The target is a DUF982 domain-containing protein from Mesorhizobium soli.

Target sequence: MTNKRFEQPIAIFVGLGFPRNVDNVWEAYEALVEWNGNRGPMHLMALNLCRNALTNDADIKAAYIAFRAFARSRGILVPDPISGSTMEAAEEWLAA

Starting nanobody, numbered sequentially along the chain: QVQLVESGGGLVQAGGSLRLSCAASGFTIEDYIMYWYRQAPGKEREWVAAIEPEDGTTEYADSVKGRFTISRDNAKNTVYLQMNSLKPEDTAVYYCYVYYDGRYWGQGTQVTVSA

The two are predicted to dock like this:
């Protein structure tokens, strides 16, 4: 089941500031479940919308926007989706 | 107790404009992502626009970019969709949507664009 993909990946900074692409609802949901930072209203909204989208394709767009808004609110959103290898290389260099 | 009520739909000629309103009650719209969706006859409901809570960042479906503008008036607890340069393919029932403590949809407002 490769469904639940976002139309565009969401690139976020994780760990030591390395970017990674979030390509689908499952990856977004896992990132929210594993989140150790602030879990305020934006986190809860994104988590619930992603959970809904795991079982309903009609919810995927709402989940995409909510996850992107969450990532923006936590300062981990990369403004433009880019290939993972290119962003990883650039971010790895800057984090050093 | 959460309620969304859309208004402002109607019949308009191609190239015309309409402004839709979504009056919200039971929660503060400034704190949530507010969405517009539409559903044309025989088609699945599709996302149109969204406005994010904190900085008011807006997002649009490719089919409406440059023609539609989502906005909000926090004092009136109301979200708007300004629709310009309307096309017959914009004909649909337009719905306001929020996820607050569950899914909430308005009852929809019909927009009909004649050639």
């Amino acid at each position: 089941m490769t469904n639940k993909r976002f139309e565009q990946p969401i690139a976020i900074f994780v760990g030591l500031g390395f970017p990674r692409n979030v390509d689908n609802v499952w990856e977004a949901y896992e990132a929210l479940v594993e989140w150790n930072g602030n879990r305020g209203p934006m986190h809860l909204m994104a988590l619930n919308l992603c959970r809904n989208a795991l079982t309903n394709d009609a919810d995927i767009k709402a989940a995409y926007i909510a996850f992107r808004a969450f990532a923006r609110s936590r300062g981990i959103l990369v403004p433009d989706p880019i290939s993972g290898s290119t962003m990883e290389a650039a971010e790895e260099w800057l984090a050093a | 107790q959460v309620q969304l009520v859309e208004s402002g739909g109607g019949l308009v000629q191609a190239g015309g404009s309409l402004r839709l309103s979504c009056a919200a009650s039971g929660f503060t719209i400034e704190d949530y992502i507010m969405y517009w969706y539409r559903q044309a006859p025989g088609k699945e409901r599709e996302w149109v626009a969204a406005i994010e809570p904190e900085d008011g960042t807006t997002e649009y479906a490719d089919s409406v970019k440059g023609r539609f503008t989502i906005s909000r008036d926090n004092a009136k607890n109301t979200v708007y969709l300004q629709m310009n340069s309307l096309k017959p393919e914009d004909t649909a029932v337009y719905y306001c949507y929020v996820y607050y403590d569950g899914r909430y949809w308005g009852q929809g407002t019909q927009v009909t664009v004649s050639a």

All structures and outcomes described here come from computational prediction rather than measurement.

## Variant 1: E54I and Y97H

With E54I in CDR2 and Y97H in CDR3, predicted affinity decreases. In the starting design, the first parent, Glu54 has no lasting contact and Tyr97 only grazes the target's Leu49, Asp59 and Ala62. The variant cannot be placed reliably on the target, and such weak original contacts do not explain why.

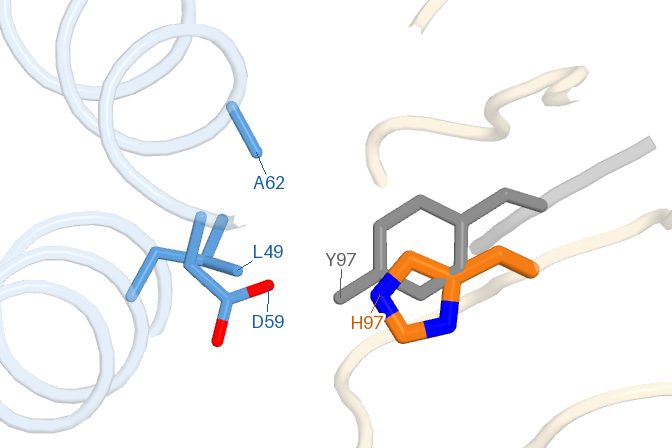
Y97H beside Leu49, Asp59 and Ala62, with the old side chain in gray, the new one in orange and target residues in blue. Here and below, any dashes link polar atoms that lie close in one sampled model; the text counts only contacts that most of the models share.

## Variant 2: I33V and Y97R

Combining I33V in CDR1 with Y97R gives a design predicted to bind much worse, with no dependable binding arrangement. Ile33 rests against the target's Met45, Ile65 and Ala66. The shorter valine may underfill this hydrophobic patch, although the new charge at 97 could also be responsible.

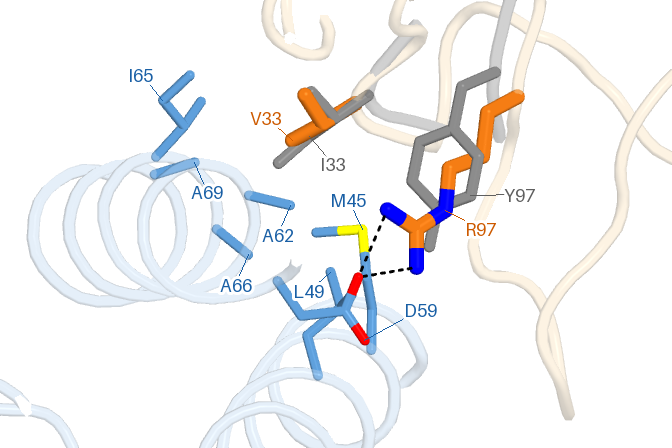
I33V and Y97R near target residues Met45, Leu49, Asp59 and Ile65.

## Variant 3: Y35A and Y97P

The replacements Y35A in CDR1 and Y97P come out far behind in the prediction. Tyr35 lies against the target's Ala62 and Ile65 and hydrogen-bonds to the backbone of Ala62. Alanine offers neither the ring nor the hydroxyl, and proline may distort the base of CDR3. Either could explain why the variant's placement is uncertain.

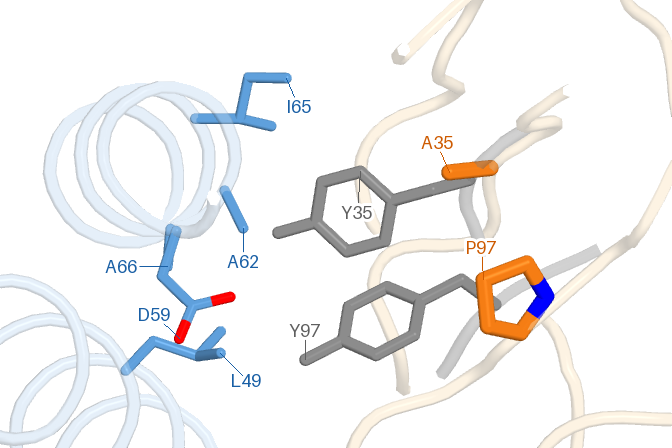
Y35A and Y97P with the target's Leu49, Ala62 and Ile65.

## Variant 4: Y35R and T57K

When Y35R is paired with T57K in CDR2, the modelled interface deteriorates sharply and no reliable complex emerges. Arginine would bring charge to the nonpolar surface that Tyr35 covers. Lysine would put a positive charge beside the target's Arg72, which Thr57 touches. Both are plausible liabilities.

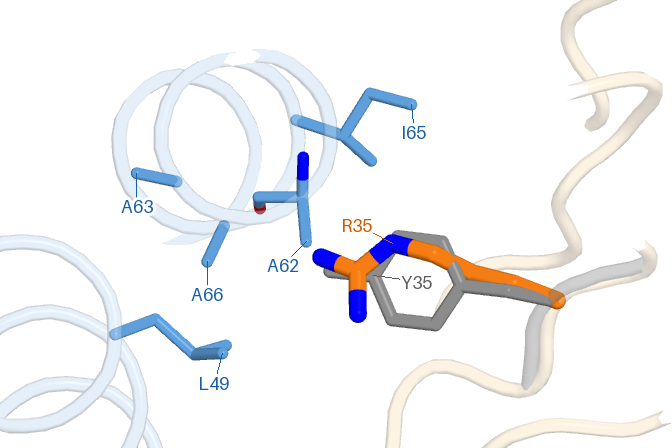
Y35R, laid onto the parent's pose, near target residues Ala62 and Ile65.

## Variant 5: Y32R and Y99N

Y32R in CDR1 and Y99N in CDR3 are together predicted to be harmful. Tyr32 only brushes the target's Met45, whereas Tyr99 sits against its Asn48 and Leu49. The variant's position is unresolved, but the small, polar asparagine probably cannot cover the same surface as an aromatic ring.

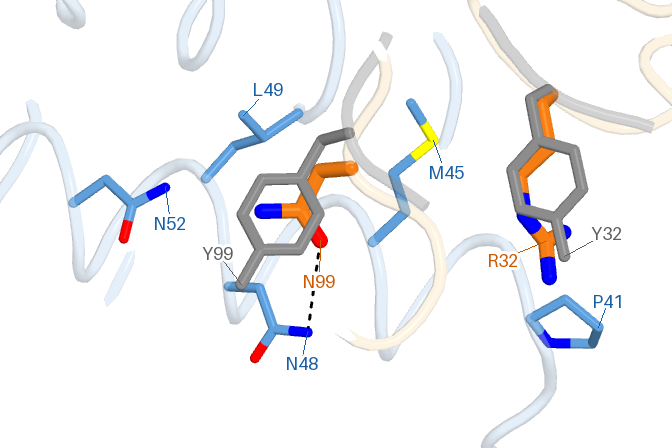
Y99N and Y32R near the target's Met45, Asn48 and Leu49.

## Variant 6: D55E and T57I

Predicted affinity increases with D55E and T57I, both in CDR2. Asp55 has a faint contact with the target's Arg72, which Glu55 does not maintain. Ile57 meets Arg72 as threonine did, and its larger nonpolar surface may better suit the aliphatic part of that side chain. The contributions are not separated, and both replacements enter the new parent.

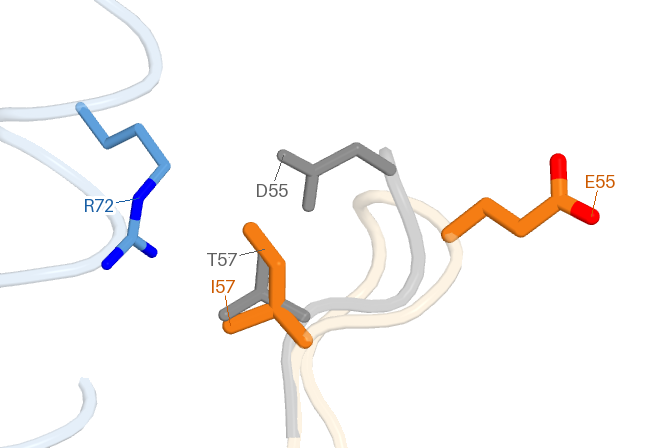
T57I and D55E beside target Arg72.

## Variant 7: I33R and A50I

A variant carrying I33R and, in CDR2, A50I falls far behind the parent in the prediction and has no credible pose. Both original residues contact the target's Ile65. Arginine would probably bury a charge in the hydrophobic patch, while isoleucine may be too bulky for the space Ala50 occupies.

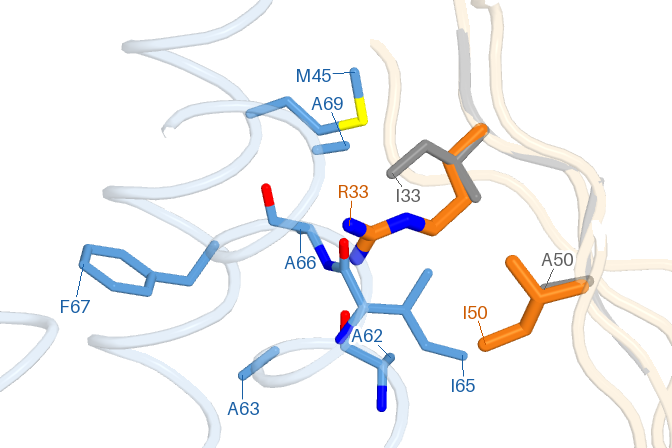
I33R and A50I, laid onto the parent's pose, with target Met45, Ile65 and Ala66.

## Variant 8: Y32D and Y97L

With Y32D and Y97L, the nanobody is predicted to bind worse. In this parent Tyr32 leans on the target's Met45 and Tyr97 lightly touches its Leu49, and neither new residue keeps a persistent contact. A carboxylate is a poor partner for methionine, so lost nonpolar coverage is a reasonable interpretation.

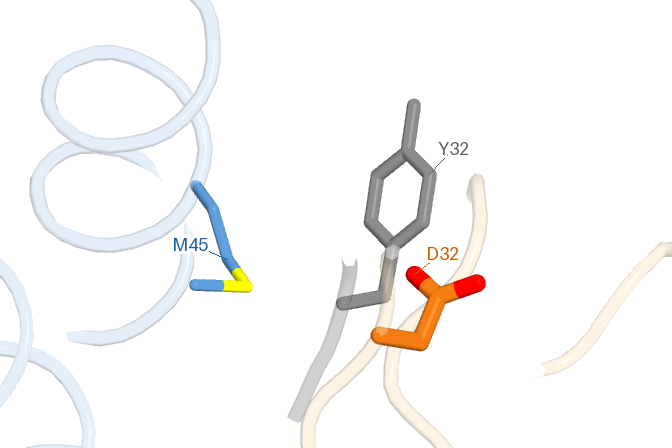
Y32D next to the target's Met45.

## Variant 9: P53N and R103D

The modelled interface improves with P53N in CDR2 and R103D in CDR3. Asn53 retains proline's contact with target Met42. Arg103 touches target Asn52 and forms a salt bridge with target Asp59; Asp103 gives up the bridge and hydrogen-bonds to Asn52.

Elsewhere, the binder's Tyr35 reaches target Leu49, its Tyr99 reaches target Met45, and its Glu52 moves from target Ala69 to Ile65. This suggests a closer seating on the hydrophobic surface, though neither replacement can be credited alone. Both are carried forward.

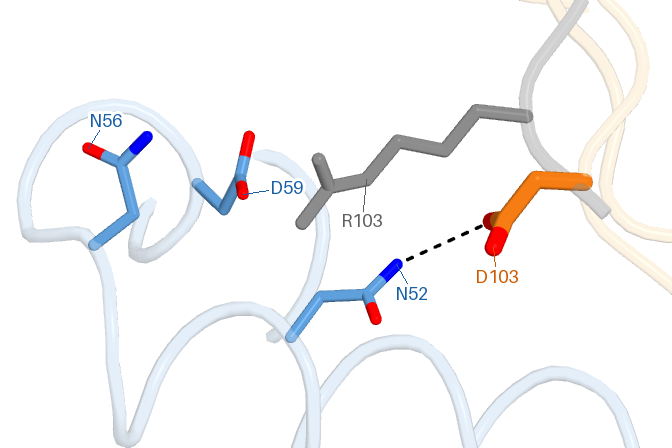
R103D with target residues Asn52 and Asp59.

## Variant 10: G56D and Y97H

G56D in CDR2 together with Y97H comes out ahead in the prediction and becomes the parent. Position 56 has no regular contact before or after. His97 only skims the target's Leu49, against which Tyr97 had settled, while the binder's Glu59 gains contact with target Arg68. These small shifts do not clearly explain the gain. Y97H also appeared in variant 1, so its effect may depend on the accompanying residues.

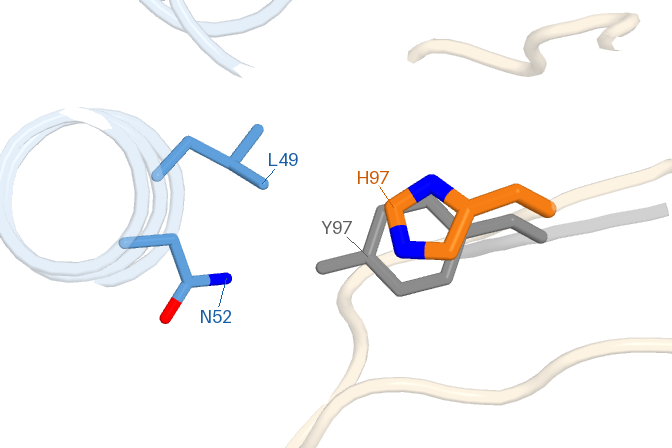
Y97H near the target's Leu49 and Asn52.

## Variant 11: E30R and Y99F

Replacing Glu30 in CDR1 (E30R) and Tyr99 (Y99F) is predicted to be harmless, without bringing a gain, so the parent stays. Position 30 makes no sustained contact with either charge. Phe99 keeps tyrosine's contacts with target Met45, Asn48 and Leu49, losing the hydrogen bond to Asn48 but reaching Leu44. The added nonpolar contact may offset the missing hydroxyl.

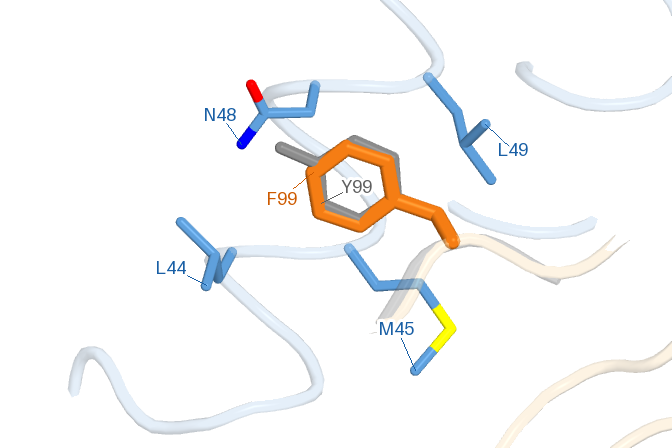
Y99F among target residues Leu44, Met45, Asn48 and Leu49.

## Variant 12: I57V and D103S

Predicted affinity decreases steeply with I57V and D103S. Val57 scarcely reaches the target's Arg72, and Ser103 loses the hydrogen bond to target Asn52 without forming another steady contact. These conservative-looking truncations weaken separate parts of the interface, which suggests that side-chain reach matters at one or both positions.

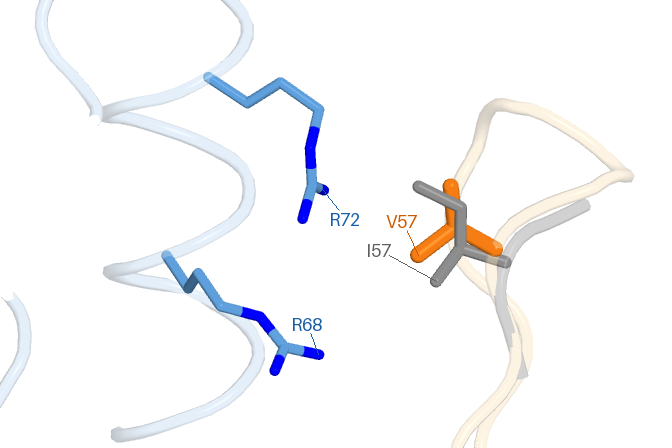
I57V near the target's Arg68 and Arg72.

## Variant 13: A50R and D103S

The pair A50R and D103S is predicted to bind far worse, and the complex is no longer modelled with confidence. Arginine would force a long, charged side chain into the close contact between Ala50 and target Ile65. Because serine also removes the carboxylate that bonds to target Asn52, the loss cannot be assigned to crowding alone.

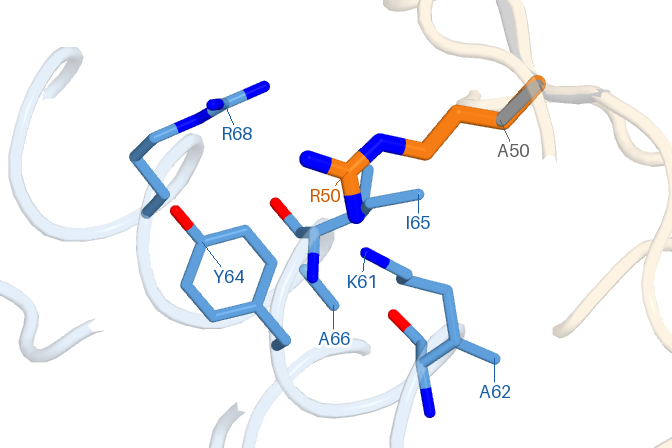
A50R, laid onto the parent's pose, near target Lys61, Ile65 and Arg68.

## Variant 14: D31E and Y100L

With D31E in CDR1 and Y100L in CDR3, the modelled interface deteriorates. Glu31 loses aspartate's marginal contact with target Met45, while Leu100 grazes target Leu44 just as tyrosine did. The binder's Asp62 also comes near the target's Glu7. Repulsion between these acids may contribute, since the local changes explain little.

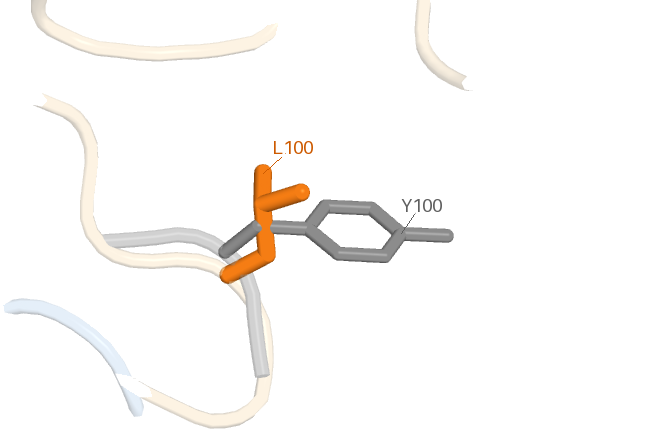
Y100L, with no target residue close enough to be drawn.

## Variant 15: Y99F and G102Q

Y99F and G102Q, both in CDR3, come out about level with the parent in the prediction and are not retained. Phe99 again exchanges the hydrogen bond to target Asn48 for contact with Leu44. Neither glycine nor glutamine at 102 engages the target consistently, which may explain the tolerance for a larger residue.

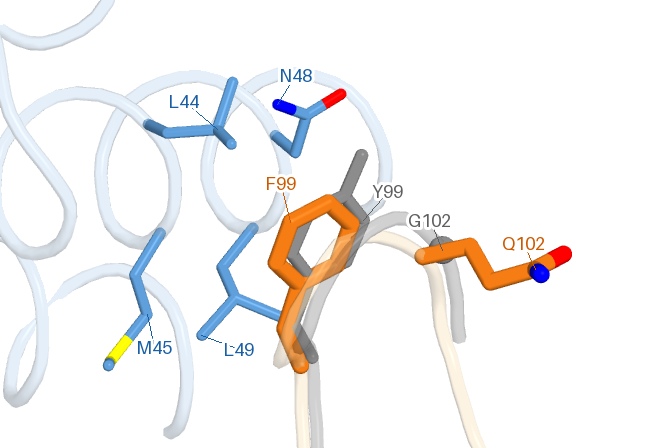
Y99F and G102Q with the target's Leu44, Met45, Asn48 and Leu49.

## Variant 16: D56G and Y99F

Reverting position 56 with D56G, alongside Y99F, leaves predicted affinity essentially unchanged, and the parent is kept. Phe99 makes the same contacts as before, and residue 56 still has no stable partner. Since Y99F appears neutral in each pairing, Asp56 is probably dispensable, pointing indirectly to His97 as the source of the gain in variant 10.

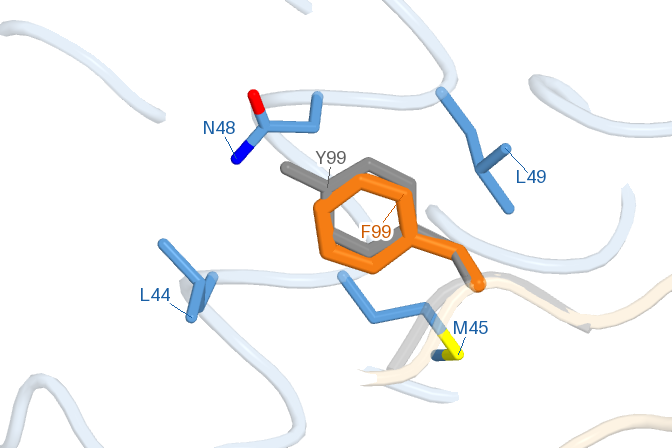
Y99F beside target Leu44, Met45, Asn48 and Leu49.

## Variant 17: I33M and A50W

I33M with A50W is predicted to be very harmful, leaving no trustworthy pose. Methionine is nonpolar but lacks the branched shape that Ile33 presents to target Met45, Ile65 and Ala66. Tryptophan is probably much too large for the place of Ala50 against Ile65. Hydrophobicity alone does not appear sufficient here.

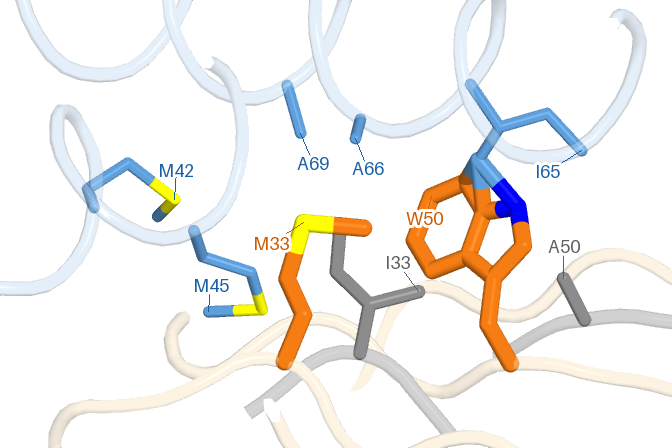
I33M and A50W near the target's Met45, Ile65 and Ala66.

## The resulting design

The best design is variant 10, which carries P53N, D55E, G56D, T57I, Y97H and R103D. It is predicted to bind far better than the starting nanobody, and its interface is modelled with confidence.

Final sequence: QVQLVESGGGLVQAGGSLRLSCAASGFTIEDYIMYWYRQAPGKEREWVAAIENEEDITEYADSVKGRFTISRDNAKNTVYLQMNSLKPEDTAVYYCHVYYDGDYWGQGTQVTVSA

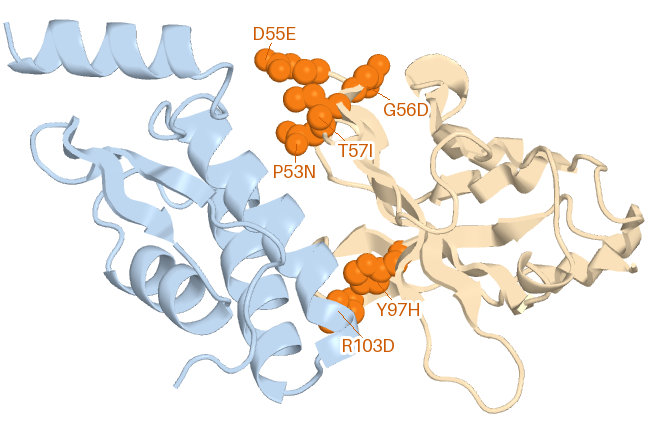
The final complex, with the target in pale blue, the binder in pale orange and side chains that differ from the start as orange spheres.

## What the target asks of a binder

The predictions favor close coverage of a hydrophobic, helical surface formed by the target's Met45, Leu49, Ala62, Ile65 and Ala66. On the binder, this means branched Ile33, Tyr35 with its backbone hydrogen bond, framework Trp47 against target Lys61 and Ile65, and a small Ala50. Tyr32 adds coverage of target Met45, and position 99 suits an aromatic ring, either tyrosine or phenylalanine.

Around this core, the favored design pairs its Glu52 and Glu59 with the target's basic patch at Arg68 and Arg72, and sets Ile57 against Arg72. Its Asn53 touches target Met42, and its Asp103 hydrogen-bonds to target Asn52. His97 accompanies a predicted gain despite little direct contact, while binder positions 30, 56 and 102 appear tolerant.

The predictions disfavor bulk at binder position 50, changes to Ile33 or Tyr35, charged residues facing the hydrophobic surface, loss of the ring at 99, and shortening Ile57 and Asp103. Because every replacement was tested as part of a pair, these preferences for individual positions remain inferences.